The binder in this walk-through covers one compact patch of a transcriptional regulator from Halobacteriales. The patch is made of two helical stretches and the short loop between them. Ile30, Val31, Lys32, Asn35, Glu36 and Leu37 lie on the first stretch, Gly38, Tyr39 and Asp40 form the loop, and His41, His42, Glu43 and Arg45 lie on the second. It is a polar, charged surface: Lys32 and Arg45 are basic, Glu36, Asp40 and Glu43 are acidic, and the loop offers exposed backbone.

Target sequence: MIDGVEEEVDMLDRHLEVLQMVVNNEPIGIVKMSNELGYDHHEIRYSLRILEEENLIEPTQQGAITTDETEAFIENWDEQIDDVRTRLTAMKIGE

The binder is an antibody Fv. Its residues carry the prefix H: for the heavy chain and L: for the light chain, while target residues are always called target residues. Numbering runs sequentially along each chain as shown.

Starting binder: VH: EVQLQQSGAELVRAGSSVKMSCKASGYTFTKFSMNWVKQRPGQGLEWIGYIFPSIGKIKYNEKFKGKTTLTVDKSSSTAYMQLRSLTSEDSAVYFCARISDNDDSSGLAYWGQGTTLTVSS VL: DISMTQGTSSLSARLGDRVTISCRASQDIDNYLNWYQQKPDGTVSLLIYYANRLQSGVPSRFSGSGSGTDYSLTISTLEQEDIATYFCQQDDISPYTFGGGTKLEIK

A model of the two together, with the target as the first chain:
């Protein structure tokens, strides 16, 4: 149960690492991100697909670049993660 | 010029541990991962894992997790691999190798000369 | 783990022959396929990366081809210095597995 949640958190962390790489280095390709971050090529490829579906990056011939929506996402991220933290804290059941 | 100089041959008893080194020169050591590869006599190559010297991030082939420990010394630009609980299956040549300079390649472009490990009973 | 199968473990050819060495992955590796040469003295060199891109300093007689699960290394005109063992390797999904090798001899 908790292991599944931890796996999703790990994957989210990777997506954010990939997003930050694109923000800082756009345009940037899968291989360079893989070499810099230490994730497999297929893992980077998957993260980019997810980020593209969220309209946070788009592909070009020279690599991934950010979109008009990326800055707003980043500016709101801390609030979104704080909300999730509060919900998780409310799930404690031990005494 | 990129060079990877590995430590000398080792003859060790089964059950013991060994630590071998790979000294890098000719590039910024912390910029590239260091990979390790095993080759048993007359056999193919096996990828053991890599370490990023900058942050110490490690990825292991699961087969070698528990058998191996990868470390670096950034001040001497040296990568280390320790093997524990040695058996005859660990007798092999071990290579360190670095990825290509090309941004579009993860291929291992630079190889050390190899360290021969012989495990005796 | 992705298994990498090379079609033959050894191959004999004459100087000047066109030589092709095959490699099959157990699943699609999206062209993340490298070829290595190991000389008889144990020296290992990268020849080809990303299925078909020639590593800097490698003679143009070497080329790579394939996609999906099926890949090949070709030497257009075999030379004496090409006596070696050739390994494919996928680097898409860890562990980054190698093929069993194809030893090339001149007849």
């Amino acid at each position: 149960m908790i292991d599944g949640v931890e796996e999703e958190v790990d994957m989210l962390d990777r997506h954010l690492e990939v997003l930050q790489m694109v923000v800082n280095n756009e345009p940037i390709g899968i291989v360079k991100m893989s070499n810099e971050l230490g994730y497999d090529h297929h893992e980077i490829r998957y993260s980019l697909r997810i980020l593209e579906e969220e309209n946070l990056i788009e592909p070009t011939q020279q690599g991934a670049i950010t979109t008009d929506e990326t800055e707003a996402f980043i500016e709101n991220w801390d609030e979104q993660i704080d909300d999730v933290r509060t919900r998780l804290t409310a799930m404690k059941i031990g005494e | 010029e990129v060079q990877l100089q590995q430590s000398g041959a080792e003859l060790v008893r089964a059950g013991s541990s060994v630590k071998m080194s790979c000294k890098a020169s000719g590039y910024t050591f912390t910029k590239f991962s260091m990979n390790w590869v095993k080759q048993r006599p007359g056999q193919g190559l096996e990828w053991i894992g890599y370490i990023f010297p900058s942050i110490g991030k490690i990825k292991y082939n699961e087969k070698f997790k528990g058998k191996t420990t990868l470390t670096v010394d950034k001040s001497s630009s040296t990568a280390y691999m320790q093997l524990r609980s040695l058996t005859s299956e660990d007798s092999a040549v071990y290579f360190c190798a670095r990825i290509s300079d090309n941004d579009d390649s993860s291929g291992l472009a630079y190889w050390g000369q190899g360290t021969t490990l012989t495990v005796s009973s | 783990d992705i298994s990498m199968t090379q079609g033959t473990s050894s191959l004999s050819a004459r100087l000047g022959d066109r030589v092709t060495i095959s490699c099959r992955a157990s699943q699609d590796i999206d062209n993340y396929l490298n070829w290595y040469q190991q000389k008889p003295d144990g020296t290992v060199s990268l020849l080809i990366y990303y299925a078909n891109r020639l590593q800097s300093g490698v003679p143009s007689r070497f080329s790579g081809s394939g996609s999906g699960t099926d890949y090949s290394l070709t030497i257009s005109t075999l030379e004496q210095e090409d006596i070696a063992t050739y390994f494919c390797q996928q680097d898409d999904i860890s562990p980054y597995t190698f093929g069993g090798g194809t030893k090339l001899e001149i007849k």

No experiment stands behind this account: structures and binding effects alike were computed by a model, and whether any design really binds is unknown.

In the starting model, the heavy chain covered the first helix and the loop. H:Tyr50, H:Phe52, H:Lys57 and H:Lys59 of CDR-H2 sat around target residues 35 to 43, and CDR-H3 reached target Lys32, Asn35 and His41. The light chain covered the second helix, with L:Asp30 and L:Tyr32 of CDR-L1 and residues 91 to 96 of CDR-L3. Each candidate below was compared with the template, meaning the best design so far.

### Candidate 1: H:D103N and L:I93D

This candidate changed an acidic residue in CDR-H3 to its neutral amide and put an acid in place of an isoleucine in CDR-L3. The verdict on the pair was reduced binding, as predicted, so the template stayed as it was. In the template, H:Asp103 formed a salt bridge with target Lys32, packed against it and shared a backbone-to-backbone hydrogen bond with it. H:Asn103 only grazed target Val31 and Lys32. L:Ile93 had packed on target His42; L:Asp93 kept that packing and added a hydrogen bond, but placed a negative charge near target Asp40. Lost attraction at one site and new repulsion at the other may both have contributed, and this candidate cannot separate them.

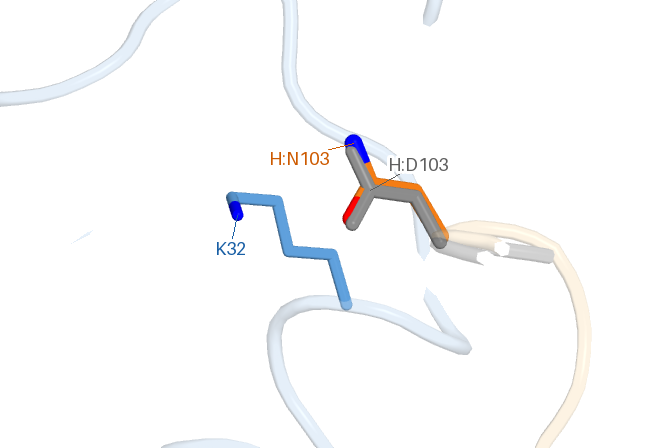
The H:D103N mutation near target Lys32, with the old side chain in gray, the new one in orange and the target's residue in blue. Only one of the repeated predictions is pictured each time, with dashes for its possible hydrogen bonds; the text goes by what most predictions agree on, which may be fewer bonds.

### Candidate 2: H:S106N

Here a small CDR-H3 serine became the longer asparagine. With H:S106N, the binder was predicted to grip the target much worse, and the mutation was dropped. H:Ser106 had made hydrogen bonds to target Asn35 and His41. The model could not place H:Asn106 reliably, so its contacts are unknown. The added bulk may have been poorly tolerated, though without a dependable pose that is only an inference.

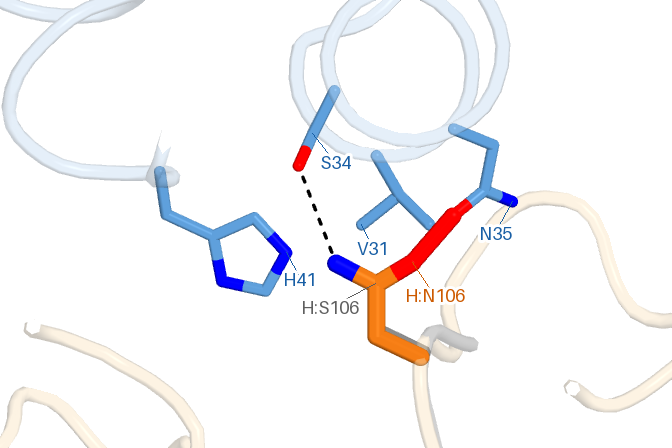
The H:S106N mutation beside target Val31, Ser34, Asn35 and His41.

### Candidate 3: H:S105I

The neighboring CDR-H3 serine was replaced by isoleucine, a larger and greasy residue. If H:S105I were applied to the template, the model expected binding to go down by a large margin, so the serine stayed. H:Ser105 used its backbone, not its side chain, to hydrogen-bond target Asn35. The variant had no trustworthy placement at this position. One possible reason is that the bulkier side chain disturbed the loop that presents this backbone contact.

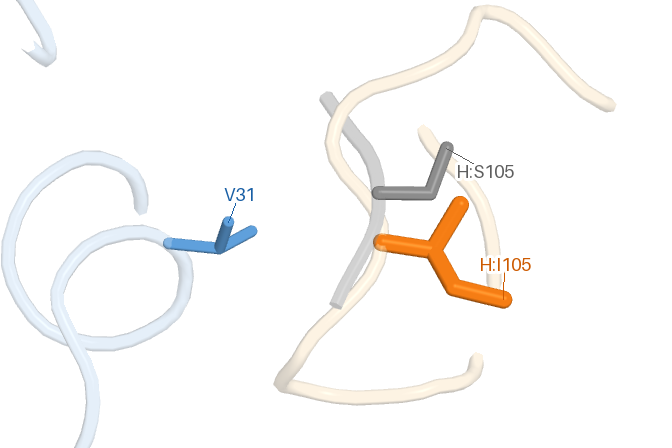
The H:S105I mutation near target Val31.

### Candidate 4: L:Y32I

In CDR-L1, an aromatic tyrosine gave way to isoleucine, which is hydrophobic but has no ring. With L:Y32I, the binder likely ranked far below the template, according to the prediction, and the template was unchanged. L:Tyr32 had packed on target Val31 and His41, bridging the two helical stretches. The isoleucine's position was too uncertain to read any contacts from it. The loss suggests that the aromatic ring mattered here, not just hydrophobic character.

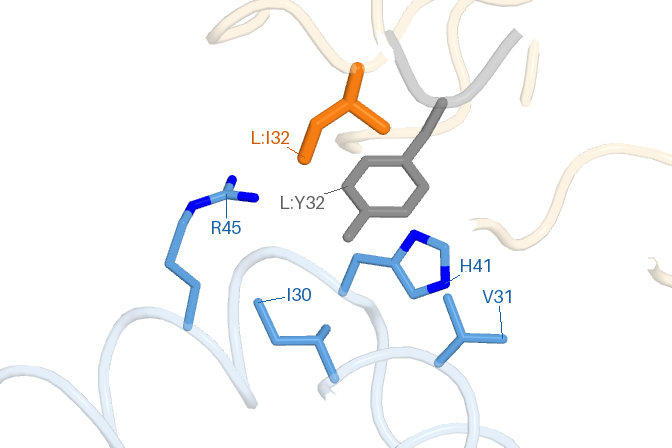
The L:Y32I mutation beside target Ile30, Val31, His41 and Arg45.

### Candidate 5: H:S105D

This candidate returned to H:Ser105 and tried an acidic residue instead of a greasy one. The target bound by the H:S105D variant was predicted to associate far less readily than with the template, which therefore kept its serine. As before, the contact at stake was the backbone hydrogen bond to target Asn35, and again the new residue could not be modelled with confidence. Isoleucine and aspartate differ in polarity but are both larger than serine, so size is the simplest explanation that fits both.

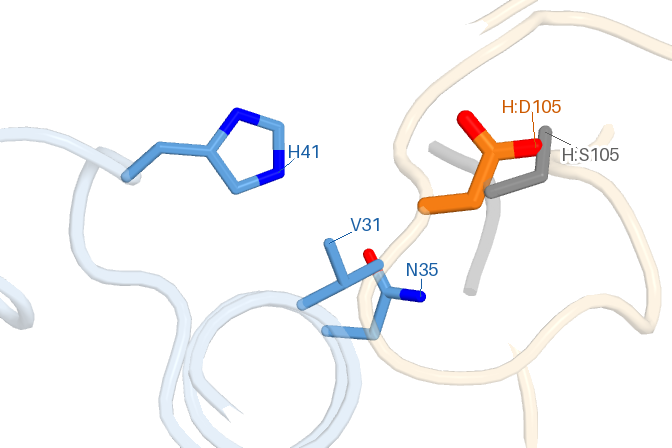
The H:S105D mutation, laid onto the earlier design's pose, near target Val31, Asn35 and His41.

### Candidate 6: L:I93Y

At the CDR-L3 position seen in the first candidate, isoleucine was now changed to tyrosine. The verdict on L:I93Y was improved binding, by prediction, and the mutation was carried forward into the template. L:Ile93 had packed on target His42, and L:Tyr93 did the same with a larger, aromatic side chain. Elsewhere, H:Tyr50 no longer packed on target Gly38, though it kept its hydrogen bond to that residue's backbone. A broader aromatic surface against the histidine is a plausible reason for the gain.

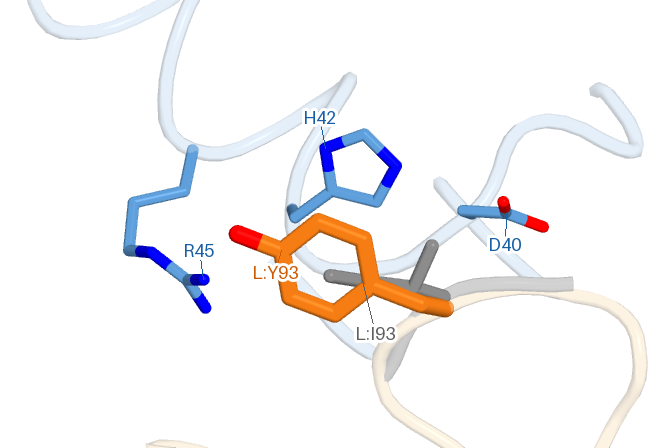
The L:I93Y mutation beside target Asp40, His42 and Arg45.

### Candidate 7: H:S106N

The serine-to-asparagine change was tried again, this time on the template carrying L:Tyr93. With H:S106N, the binder was once more predicted to grip the target much worse, and it was not kept. This time the side chain was placed clearly. H:Asn106 held the hydrogen bonds to target Asn35 and His41 and even packed on His41. The visible costs lay in CDR-H2, where H:Phe52 lost its packing on target Glu36 and Gly38, and H:Lys59 lost its salt bridge with target Glu43. The larger side chain may have shifted the heavy chain slightly, keeping local contacts at the expense of distant ones.

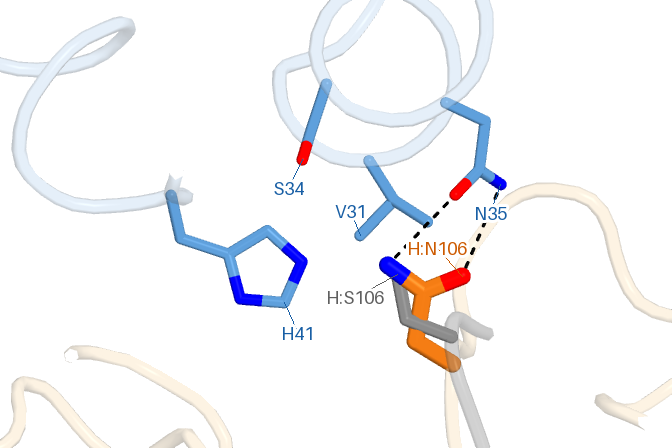
The H:S106N mutation on the updated template, beside target Val31, Ser34, Asn35 and His41.

### Candidate 8: L:Y93D

Now the tyrosine at L:93 was replaced by aspartate. If L:Y93D were applied, binding was expected to go down, so L:Tyr93 remained. L:Asp93 still packed on target His42 and gained a hydrogen bond to it, yet it also sat close to target Asp40, another negative charge. Repulsion between the two acids, together with the lost ring, probably outweighed the extra hydrogen bond. Aspartate was the only mutation here, unlike in the first candidate.

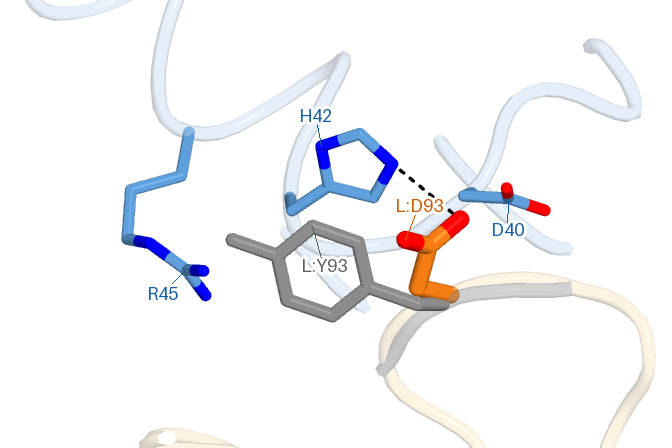
The L:Y93D mutation near target Asp40, His42 and Arg45.

### Candidate 9: H:S106A and L:D30S

This pair removed the hydroxyl of H:Ser106 in CDR-H3 and the acid of L:Asp30 in CDR-L1. With both mutations, the binder likely ranked far below the template, in the model's estimate, and neither was kept. H:Ser106 had hydrogen-bonded target Asn35 and His41, while L:Asp30 had packed on target Arg45 and formed a salt bridge with it. Neither new residue was placed dependably. Alanine cannot replace the serine's side-chain hydrogen bonds, and serine cannot replace the salt bridge, but the share of each in the loss is unknown.

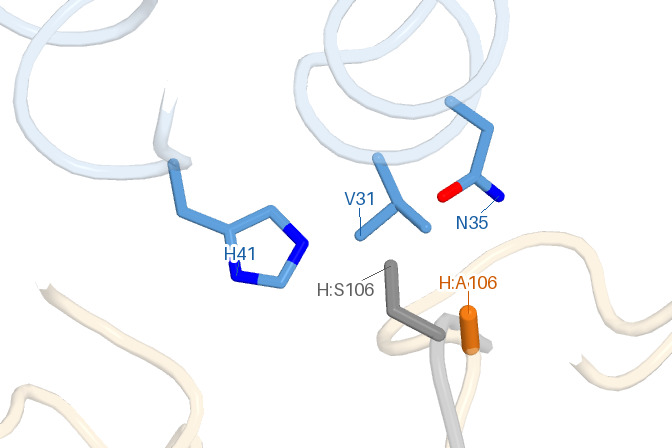
The H:S106A mutation, laid onto the earlier design's pose, near target Val31, Asn35 and His41.

### Candidate 10: L:S94R

A small CDR-L3 serine became arginine, which is long and positively charged. The target bound by the L:S94R variant was predicted to associate far less readily than with the template, and the serine stayed. L:Ser94 had hydrogen-bonded target Asp40 through both its backbone and its side chain. Opposite charge alone might have made arginine look attractive beside an aspartate, but the model gave it no settled position. Its size may simply have been too much for a spot occupied by a small residue.

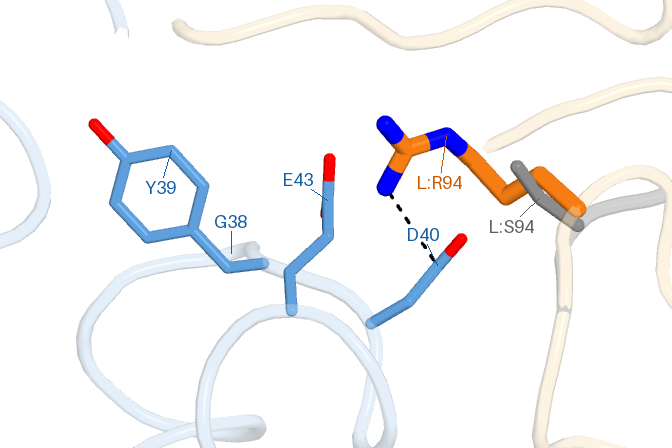
The L:S94R mutation beside target Gly38, Tyr39, Asp40 and Glu43.

### Candidate 11: L:Y32D

L:Tyr32 in CDR-L1 was tested again, now as aspartate. The verdict on L:Y32D was reduced binding, as predicted, and the template did not change. The tyrosine's packing on target Val31 and His41 gave way to a hydrogen bond and packing on His41, plus a salt bridge with target Arg45. The contact with Val31 was gone, and L:Asp91 no longer packed on His41. New polar contacts apparently did not make up for the lost aromatic surface, which also fits the isoleucine result.

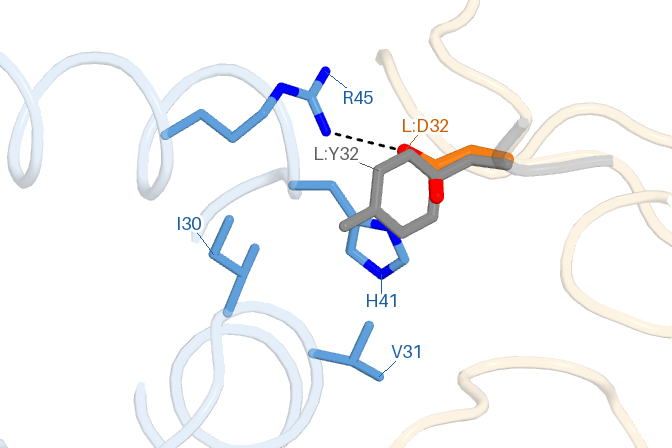
The L:Y32D mutation near target Ile30, Val31, His41 and Arg45.

### Candidate 12: H:D104K

This mutation reversed a charge in CDR-H3, turning H:Asp104 into lysine. With H:D104K, the binder was predicted to grip the target better, and the lysine joined L:Tyr93 in the template. Before and after, residue 104 made only marginal contact with target Val31. The listed contacts do not explain the gain.

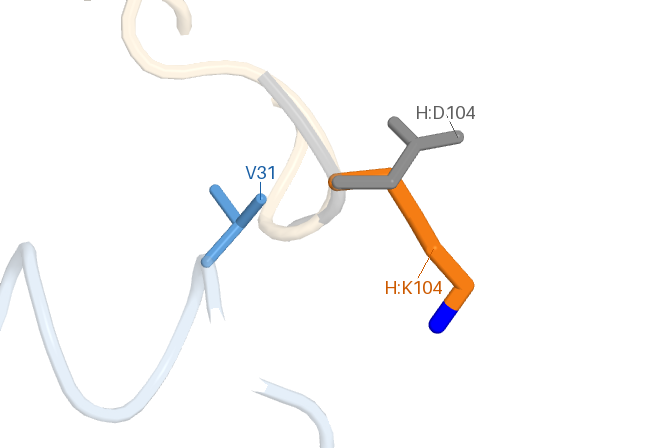
The H:D104K mutation near target Val31.

### Candidate 13: H:F52L and L:D30F

Two changes came together: a CDR-H2 phenylalanine became leucine, and a CDR-L1 aspartate became phenylalanine. If both were applied, the model expected binding to go up, and both were carried forward. H:Phe52 had packed on target Asn35 and Gly38, whereas H:Leu52 touched target residues 35 to 38 only lightly. Nearby, H:Ile55 began packing on target Leu37, while H:Lys59 lost its hydrogen bond to the backbone of Gly38. L:Phe30 gave up the salt bridge with target Arg45 but still packed on it. An aromatic ring can pack well against an arginine side chain, which may have helped, but the pair cannot show which mutation earned the gain.

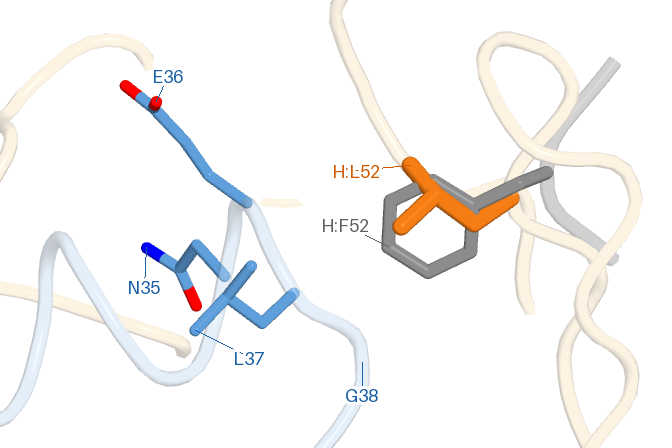
The H:F52L mutation beside target Asn35, Glu36, Leu37 and Gly38.

### Candidate 14: L:D92Y and L:Y96R

Two CDR-L3 residues changed at once, an acid to an aromatic and an aromatic to a base. With this pair, the binder likely ranked far below the template, by prediction, and both were dropped. L:Asp92 had hydrogen-bonded the backbone of target His42 through both its own backbone and its side chain, packed on that histidine and formed a salt bridge with target Arg45. L:Tyr96 had packed on target Asp40 and hydrogen-bonded it. Neither replacement had a reliable pose. Tyrosine cannot supply the lost negative charge, but the two effects remain entangled.

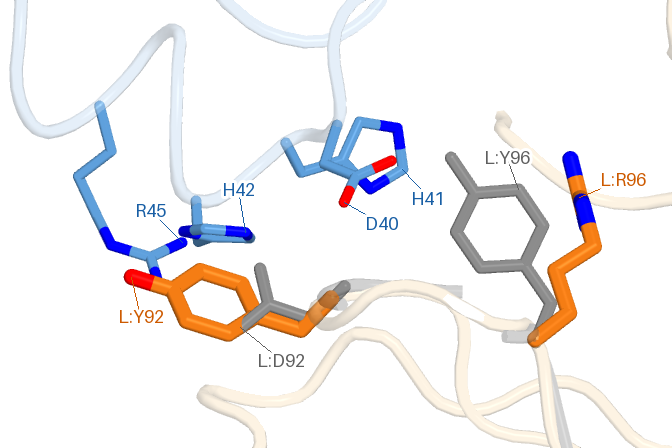
The L:D92Y and L:Y96R mutations, laid onto the earlier design's pose, near target Asp40, His41, His42 and Arg45.

### Candidate 15: H:Y50L

In CDR-H2, H:Tyr50 was changed to leucine, which cannot hydrogen-bond through its side chain. The target bound by the H:Y50L variant was predicted to associate about as readily as with the template, so the mutation was not adopted. The tyrosine's hydrogen bond to the backbone of target Gly38 vanished, and H:Leu50 made no stable contact of its own. H:Lys59 took up a hydrogen bond to the same backbone, but lost its salt bridge with target Glu43, and H:Ile55 stopped packing on target Leu37. These gains and losses may roughly have cancelled.

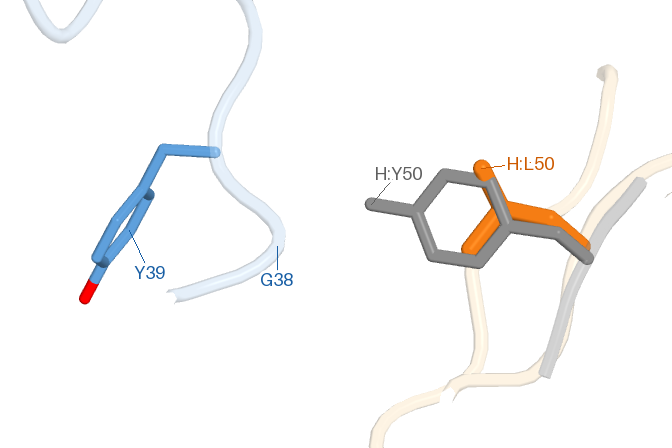
The H:Y50L mutation near target Gly38 and Tyr39.

### Candidate 16: H:D103Y

H:Asp103 in CDR-H3 was replaced by tyrosine, a large and neutral residue. The verdict on H:D103Y was strongly reduced binding, again as predicted, and the aspartate stayed. It had held target Lys32 through a salt bridge, packing and a backbone-to-backbone hydrogen bond. The tyrosine could not be positioned with confidence. Losing the negative charge opposite a lysine is a likely cause, and it is consistent with the asparagine tested earlier in a pair.

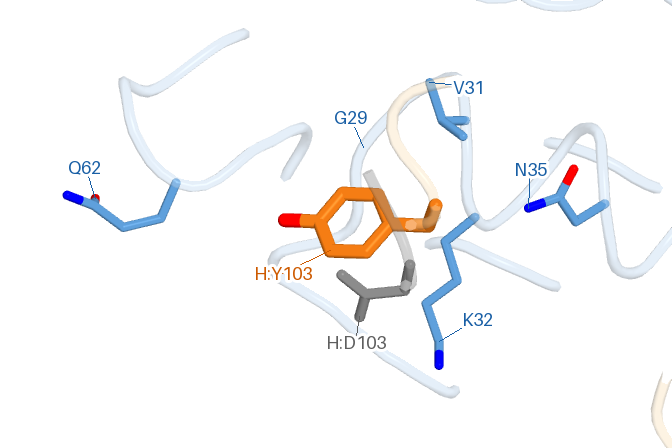
The H:D103Y mutation, laid onto the earlier design's pose, near target Val31, Lys32 and Asn35.

### Candidate 17: L:D92K

The last candidate reversed the charge of L:Asp92 in CDR-L3. With L:D92K, the binder was predicted to grip the target much worse, and the template stood. The aspartate's salt bridge with target Arg45 and its hydrogen bonds to the backbone of target His42 were at stake, and the lysine had no dependable pose. A positive charge facing arginine would be expected to repel where the acid attracted.

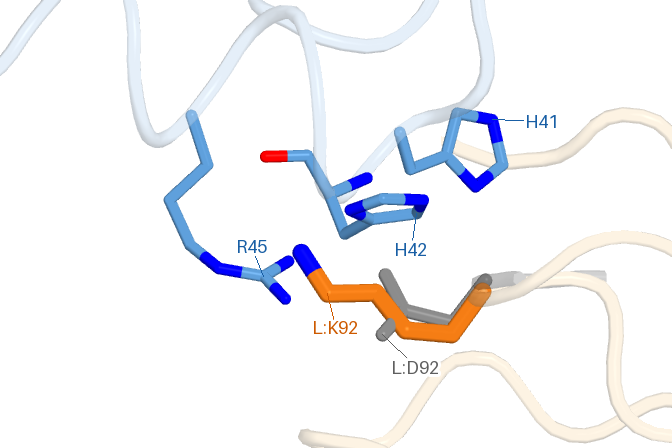
The L:D92K mutation, laid onto the earlier design's pose, near target His41, His42 and Arg45.

### What this target wants from a binder

The overall best was the template left by candidate 13, carrying H:F52L, H:D104K, L:D30F and L:I93Y. It was predicted to bind far better than the starting design.

Final binder: VH: EVQLQQSGAELVRAGSSVKMSCKASGYTFTKFSMNWVKQRPGQGLEWIGYILPSIGKIKYNEKFKGKTTLTVDKSSSTAYMQLRSLTSEDSAVYFCARISDNDKSSGLAYWGQGTTLTVSS VL: DISMTQGTSSLSARLGDRVTISCRASQDIFNYLNWYQQKPDGTVSLLIYYANRLQSGVPSRFSGSGSGTDYSLTISTLEQEDIATYFCQQDDYSPYTFGGGTKLEIK

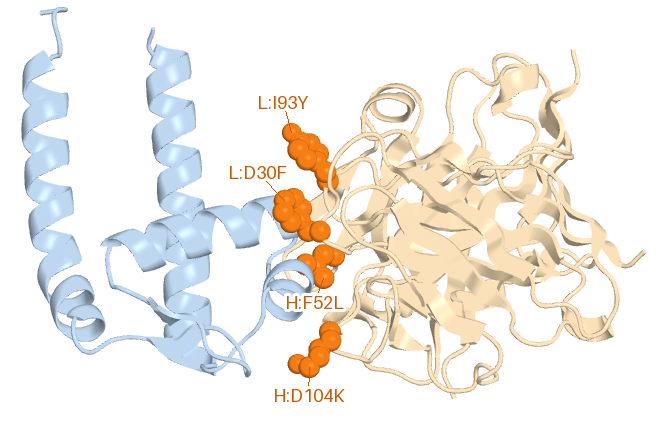
The whole final complex, with the target in pale blue, the binder in pale orange and the side chains that differ from the start shown as orange spheres.

The predictions favor acids opposite the target's basic residues. H:Asp103 faces Lys32 and L:Asp92 faces Arg45, and every replacement tried at either position was predicted to weaken binding, although one at each came as part of a pair. They also favor aromatic side chains on the light chain: tyrosine at L:32 against Val31 and His41, and tyrosine at L:93 against His42. Phenylalanine at L:30, against Arg45, may belong with them, but it was tested only together with H:F52L.

Small residues are favored where the loops sit close to the target. H:Ser105 and L:Ser94 tolerated none of the larger residues tried, and H:Ser106 did not tolerate asparagine. Alanine at H:106 also appeared in a losing candidate, but alongside L:D30S, so the need for the hydroxyl is less certain. The role of L:Tyr96 at Asp40 is likewise unresolved, since it changed only together with L:Asp92.

CDR-H2 looked more forgiving. H:Tyr50 could become leucine with little predicted effect, and leucine at H:52 was accepted within a winning pair. The benefit of lysine at H:104 is predicted but unexplained by its contacts, so it is weak ground for a general rule.

What the predictions advise against is an acid near target Asp40 at L:93, a positive charge at L:92 facing Arg45, and bulk at the CDR-H3 serines. They also caution against judging a mutation by its own contacts alone: H:Asn106 kept its hydrogen bonds and L:Asp32 gained a salt bridge, yet both were predicted to bind less well.